# Designing a nanobody against 7,8-dihydroneopterin aldolase

The target, 7,8-dihydroneopterin aldolase: MSDTVLIKDLLIRGIIGIHDWEREKKQDILINVQMEADLQPAGQSDDFNDAVDYRAVAKAIISLVETSEFFLVEKMAEEIAAICLQNPKVDVARVRVEKPGAVRFSRSVGVEVERRRG

The starting nanobody, numbered sequentially along its chain: EVQLVESGGGLVQPGGSLRLSCAASDYTSKILAFGWYRQAPGKGREFVAAIIVGDVTFYADSVKGRFTISRDNSKNTVYLQMNSLRAEDTAVYYCAARRRGSREYDYWGQGTQVTVSS

Here is the predicted structure of the unmutated complex.
Amino acid sequence: MSDTVLIKDLLIRGIIGIHDWEREKKQDILINVQMEADLQPAGQSDDFNDAVDYRAVAKAIISLVETSEFFLVEKMAEEIAAICLQNPKVDVARVRVEKPGAVRFSRSVGVEVERRRG
Amino acid sequence: EVQLVESGGGLVQPGGSLRLSCAASDYTSKILAFGWYRQAPGKGREFVAAIIVGDVTFYADSVKGRFTISRDNSKNTVYLQMNSLRAEDTAVYYCAARRRGSREYDYWGQGTQVTVSS
Repeated sequence: MSDTVLIKDLLIRGIIGIHDWEREKKQDILINVQMEADLQPAGQSDDFNDAVDYRAVAKAIISLVETSEFFLVEKMAEEIAAICLQNPKVDVARVRVEKPGAVRFSRSVGVEVERRRG
Repeated sequence: EVQLVESGGGLVQPGGSLRLSCAASDYTSKILAFGWYRQAPGKGREFVAAIIVGDVTFYADSVKGRFTISRDNSKNTVYLQMNSLRAEDTAVYYCAARRRGSREYDYWGQGTQVTVSS
């Protein structure tokens, strides 16, 4: 198992989905990110310059979701993975995008994708 | 179609500064990321800096603390402020843009030469 940096349960209001009411009304979007990176340098140095800046990644994800109108959770997940991989320390991004309460009686529905640099 | 034109390169002494500019012809909401890359003779093209959604920035370790990427949306221009220049910074610097939905930078400028020599 590779070292990972987590952004867990990031909950953002945004536009997602193909139905007319989804185009006009923001809904909850639940995002989970796992980023594979070598954490040993930061763990040894205690120097922020050696770490994955997960706050910067989270800020970019929030800005993307709040200003976008994706139709598909698959497309949103692709774009979030691309954000994660823009950080040069990140080798692999696993991104889960869920719509809580979108299907009655389920906690959520969504997708999870894994993308690697290159 | 986005066209990118770099300027501001030149010859500078070690320890000096330069500011590169990248004018974009179609500075629309469809551009999610701008980046600077560089290529020294006989070397591959390497990442220098990126500015993405939310004005979040990332830097290569080799330039962190010395270079600053920024943008001015009113002028459709991306900047790279390069301070404390070193001989190893000598390269052709390319401005690049990544569209929404693309995993790779798909628009590139012609490049501008930066030479650091005593």

All structures and effects on binding here are computed, and none has been tested by experiment.

## D106Q

We need a binder at least as good as the starting one. Does D106Q clear that bar?

Result: Yes, it is predicted to roughly match it. Neither side chain at this CDR3 position keeps a steady hold on the target. Elsewhere, binder R98 trades a salt bridge with target E79 for a hydrogen bond to target Q86. Only improvements are carried forward, so the parent sequence, our best design so far, keeps D106.

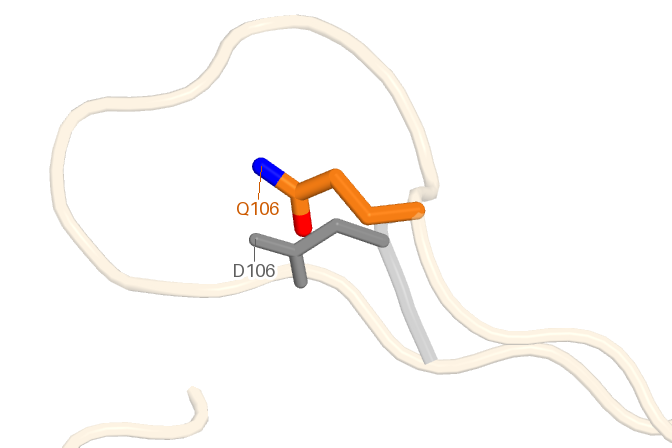
D106Q, with the old side chain gray and the new one orange; target residues, blue when shown, are too distant to appear. In every panel, a dashed line is a polar contact in that particular model; the text counts only contacts that most of the models share.

## G54D

What does G54D do to the strength of the complex?

Result: Nothing notable, by prediction. Binder G54 in CDR2 only grazes target K59 and S63. Aspartate rests against S63, but the added contact brings no clear benefit, and glycine stays.

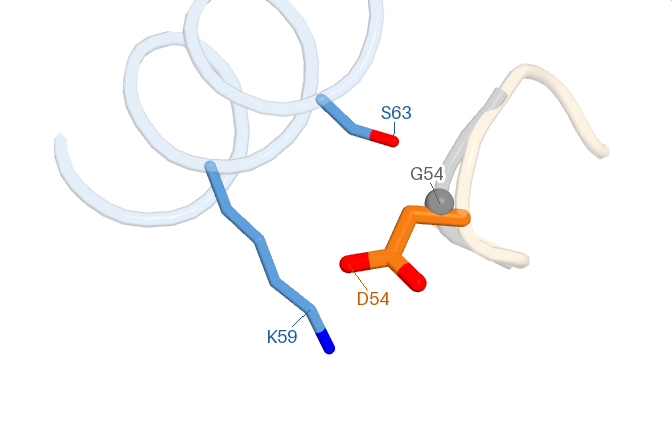
G54D beside target K59 and S63.

## K30S, R100G, S102L and R103L

Is a candidate combining K30S, R100G, S102L and R103L predicted to improve on the parent sequence?

Result: Yes, and all four swaps are carried forward. In CDR3, binder R103 places a positive charge near target R115. Leucine keeps the contact without the repulsion and adds nonpolar packing against target A82 and L85. That is a plausible source of the gain, though no swap is isolated. Binder position 30 in CDR1 has no lasting contact, and CDR3 positions 100 and 102 only skim the target, before and after.

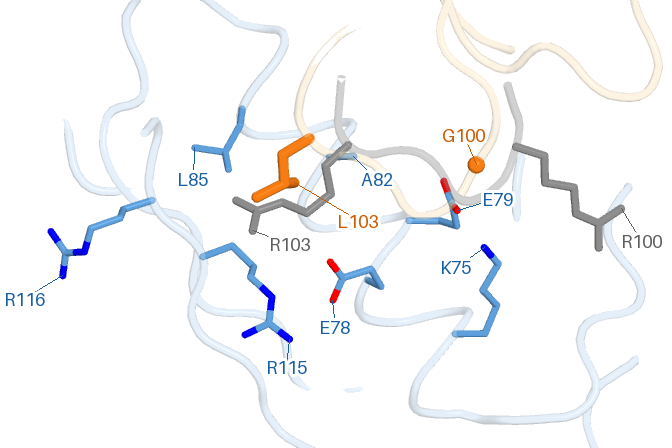
R103L and R100G among target residues including E79, A82, L85 and R115.

## L32I, A50V, G101I and L103Y

Suppose we introduce L32I, A50V, G101I and L103Y together. What happens to binding?

Result: It is expected to weaken, so the candidate is dropped. Binder I101 meets target K75 but lacks glycine's backbone hydrogen bond to target E79, and CDR1 position 32 loosens against E79 too. Binder V50 in CDR2 and Y103 keep their predecessors' partners, while binder Y105 loses its packing against target Q86. The blame cannot be assigned to one swap.

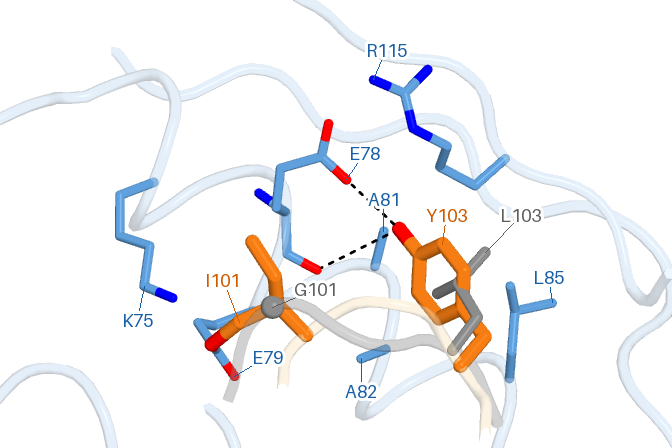
L103Y and G101I near target K75, E79, A82, L85 and R115.

## V56L

Does V56L give us a binder at least as good as the parent sequence?

Result: No, it is predicted to fall far short. Binder V56 in CDR2 nestles against a target helix at A56, K59 and A60. With leucine, the nanobody cannot be placed reliably, so we have no new contacts to read. Perhaps the longer side chain crowds a snug site.

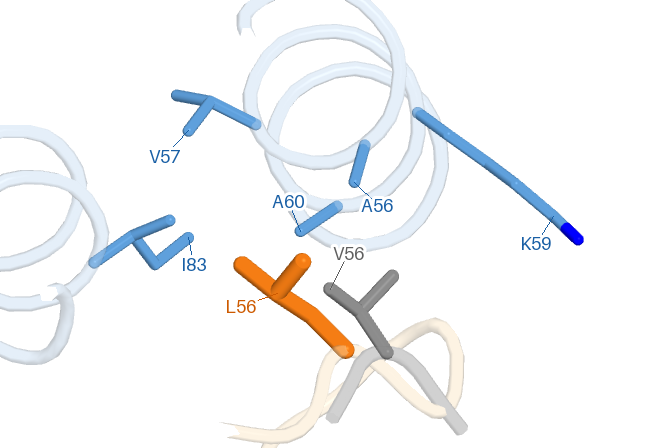
V56L by target A56, K59 and A60.

## G101S

How does G101S alone affect the strength of the complex?

Result: It weakens the modelled complex. Serine lies against target E78 and E79, but the backbone hydrogen bond to E79 disappears. Binder L103 also loses its packing against target A82 and R115, as does binder Y105 against target Q86. Glycine may allow a CDR3 shape that residues with side chains struggle to adopt.

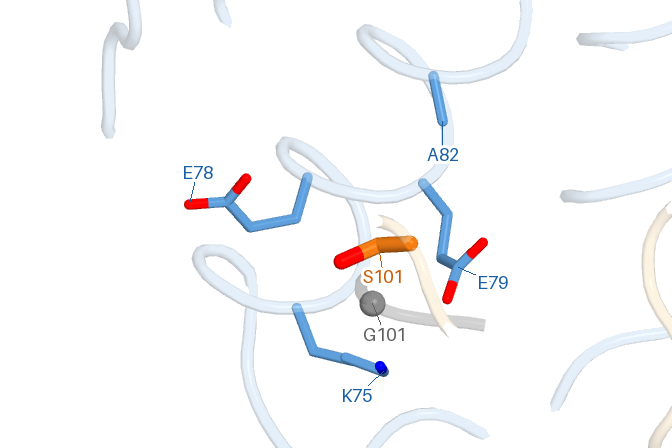
G101S with target K75, E78, E79 and A82.

## Y105F

Can you tell me whether Y105F is predicted to be an improvement?

Result: No, it is roughly equal, and tyrosine stays. Removing the hydroxyl from this CDR3 residue costs a hydrogen bond to target Q86, yet the ring still leans on Q86. The hydrogen bond appears dispensable.

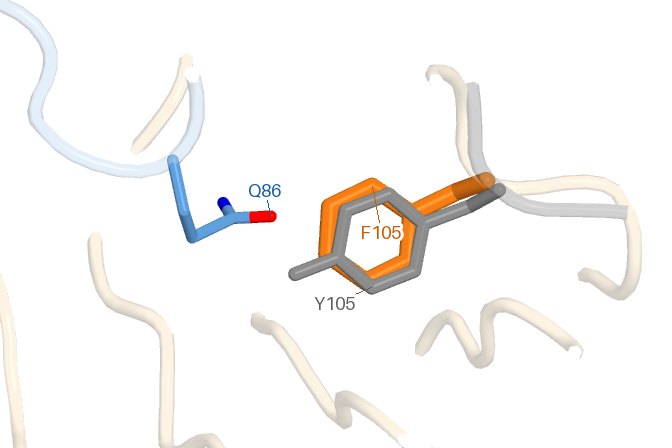
Y105F next to target Q86.

## F58Q

Suppose the binder carries F58Q. What becomes of its binding?

Result: It is predicted to weaken greatly. Binder F58 in CDR2 spreads its ring across target V57, Q86 and N87, whereas the glutamine candidate has no dependable bound structure. A flexible, polar side chain probably cannot replace that broad, flat surface.

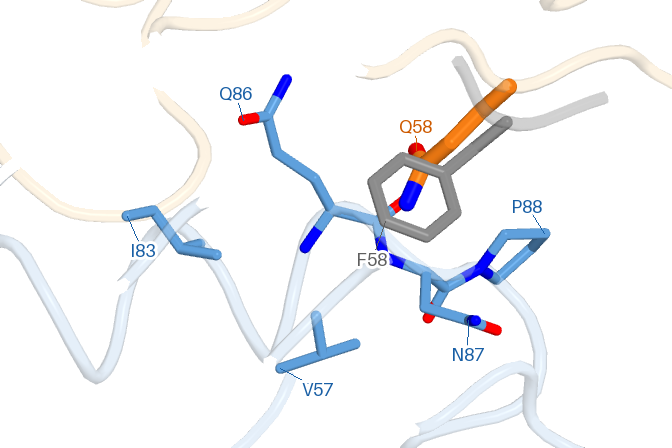
F58Q amid target V57, Q86, N87 and P88.

## I52V

The parent sequence sets the bar. Does I52V reach it?

Result: Yes, predicted binding is about level, so isoleucine remains. Binder I52 in CDR2 touches target A60 and I83, while the smaller valine touches target Q86 instead. One contact may make up for the others.

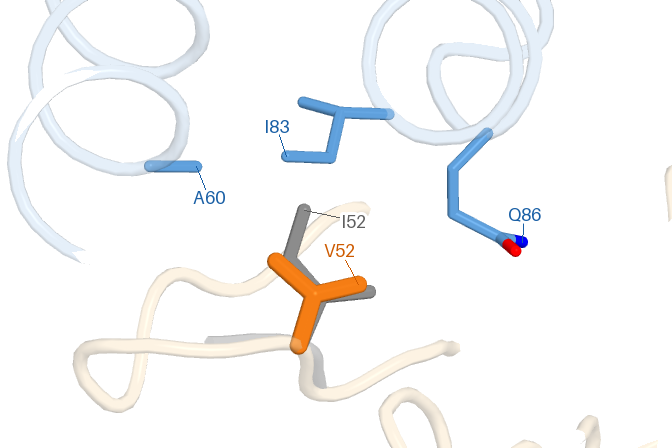
I52V with target A60, I83 and Q86.

## L32N, V53W, G54N and G101A

What do L32N, V53W, G54N and G101A together do to the complex?

Result: They sharply reduce its computed strength, and its arrangement becomes uncertain. In the parent sequence, V53 of CDR2 fits against target A60, S63 and L64, where tryptophan may be too bulky. The other swaps alter binder L32 and G101, both partners of target E79, and the lightly engaged G54. Any of them could contribute.

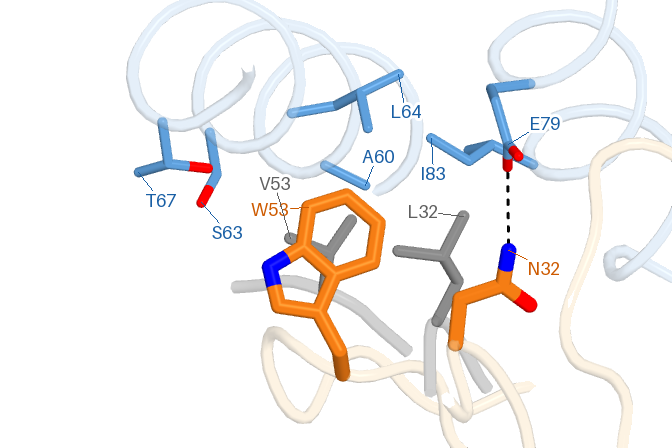
V53W and L32N near target A60, S63, L64, E79 and I83.

## G54Y

Would you expect G54Y to improve on the parent sequence?

Result: No, the prediction is a large step backward. Glycine's faint contact with target K59 and S63 gives way to a complex too uncertain to interpret. A large ring may be hard to accommodate here, although the tolerated aspartate shows that some side chains fit.

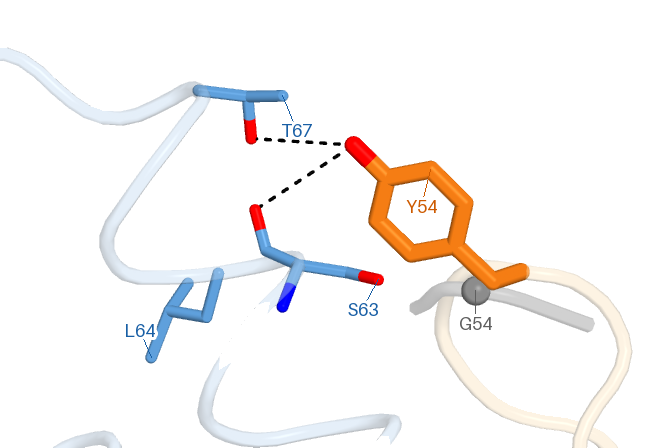
G54Y alongside target S63, L64 and T67.

## V56I

If we make the V56I swap, what happens to binding?

Result: It is expected to weaken. Isoleucine touches target A56, K59 and A60 just as valine does, so the contacts alone do not explain the loss. Since leucine also loses, we can infer that even one extra carbon is unwelcome here.

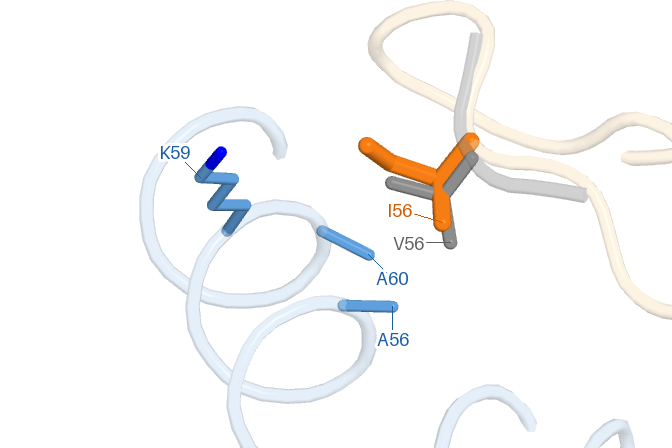
V56I against target A56, K59 and A60.

## R98L

We want to equal the parent sequence at least. Does R98L manage that?

Result: Yes, it is predicted to surpass it, and the swap is kept. Binder R98 in CDR3 by now only brushes target E79, A82 and Q86, and leucine only brushes Q86. The benefit may be indirect: binder L32 shifts from the charged target E79 to the nonpolar A82 and I83, better company for a leucine. Meanwhile, binder A50 and L103 give up packing against target Q86 and L85, respectively.

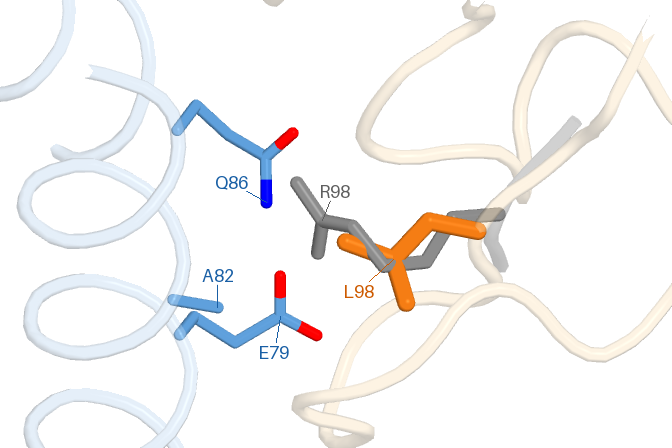
R98L near target E79, A82 and Q86.

## G54S

What effect does G54S have on the strength of the complex?

Result: It weakens it severely in the prediction. Glycine sits lightly by target K59 and S63, and with serine no trustworthy placement emerges. Size alone cannot be the rule at this position, because the larger aspartate is tolerated in an earlier parent sequence. The contacts leave this unexplained.

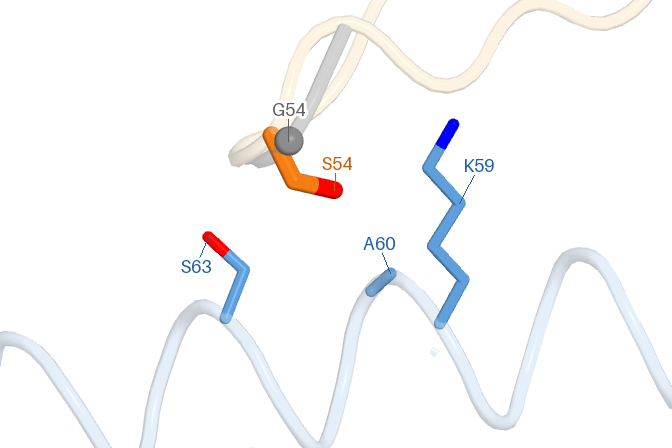
G54S beside target K59, A60 and S63.

## G100R

Is G100R predicted to be an advance on the parent sequence?

Result: Yes, and it is carried forward. Binder G100 offers a backbone hydrogen bond to target K75. Arginine instead hydrogen-bonds to target S68 and lies along target E79, forming a salt bridge with it. This apparently outweighs the loss of binder G101's backbone bond to E79. The same arginine hardly engages in the starting design, which suggests that its value depends on its neighbors.

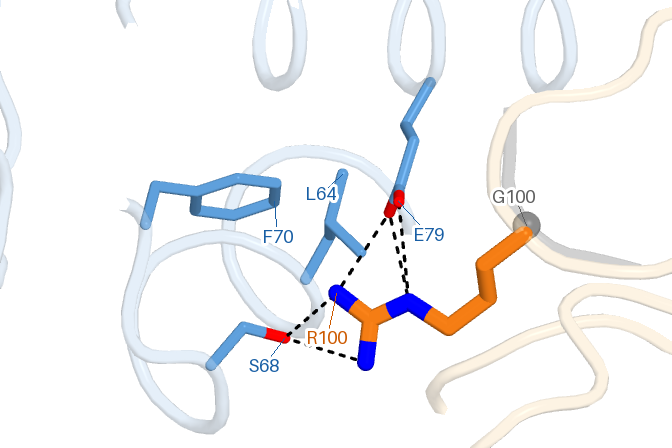
G100R with target L64, S68, F70 and E79.

## L32N, I52V, F58M and L103D

Imagine L32N, I52V, F58M and L103D in one candidate. How would its binding change?

Result: It is predicted to be far weaker, with no reliable bound arrangement. Polar side chains replace binder L32 and L103, which flank target A82, and binder position 58 loses the ring that spans target A56, V57 and Q86 to P88. Lost nonpolar packing is a likely cause. I52V alone makes little difference in an earlier parent sequence, but its share here is unknown.

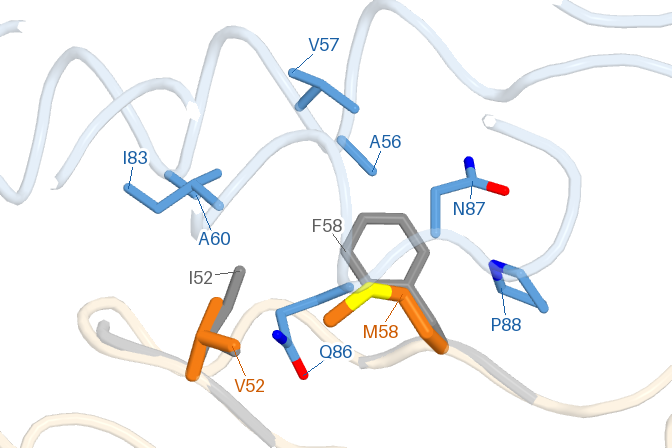
F58M and I52V, laid onto the earlier design's pose, near target V57, A60, I83, Q86 and P88.

## R100K

Does R100K hold its own against the parent sequence?

Result: No, its predicted binding falls short. Lysine keeps the positive charge and still touches target E79, but makes neither the salt bridge nor the hydrogen bond to target S68. Binder G101 regains its backbone bond to E79 without making up the difference. Arginine's longer reach and forked tip probably let it serve both partners.

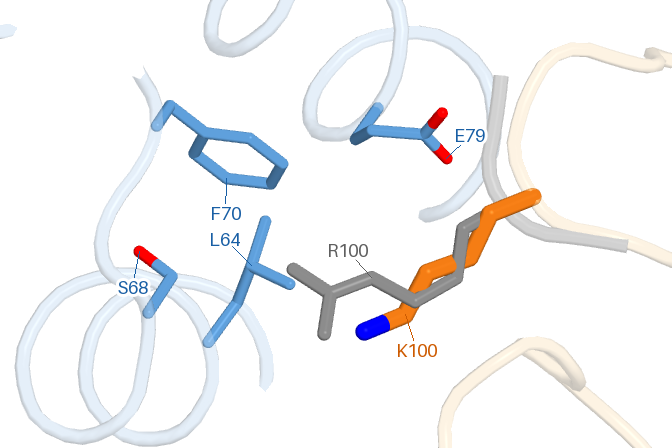
R100K by target L64, S68, F70 and E79.

## K30S, R98L, S102L and R103L: the final design

The best design overall is the G100R candidate: EVQLVESGGGLVQPGGSLRLSCAASDYTSSILAFGWYRQAPGKGREFVAAIIVGDVTFYADSVKGRFTISRDNSKNTVYLQMNSLRAEDTAVYYCAALRRGLLEYDYWGQGTQVTVSS

With position 100 back to arginine, it differs from the start by K30S, R98L, S102L and R103L. It is predicted to bind far better than the starting nanobody, through a confidently modelled interface.

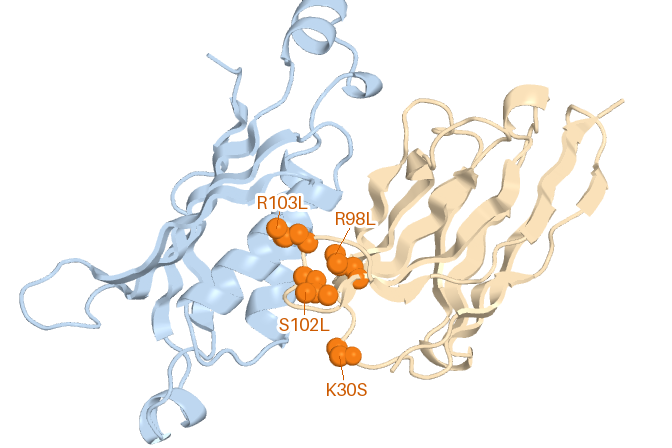
The final complex, with the target pale blue, the binder pale orange and the side chains that differ from the start as orange spheres.

So what does this target want from a binder? The predictions favor closely fitted nonpolar side chains on its helices. In CDR2, that means valine at 56, the phenylalanine ring at 58 and isoleucine or valine at 52, with V53 alongside. Binder leucines at 32 and 103 cover the patch around target A82, and leucine is preferred to arginine at 98.

Among polar contacts, the predictions favor arginine at binder position 100, reaching target S68 and E79. At 105, a ring against target Q86 serves with or without its hydroxyl. The binder's framework adds F47 against target P88 and a salt bridge from D61 to target K89, though no swap probes either.

The predictions argue against enlarging binder V56, putting glutamine at 58 or lysine at 100, and replacing G101. Serine and tyrosine at 54 are strongly disfavored. On the weaker evidence of combined swaps, it also seems best to avoid charge at 103, a polar residue at 32 and bulk at 53.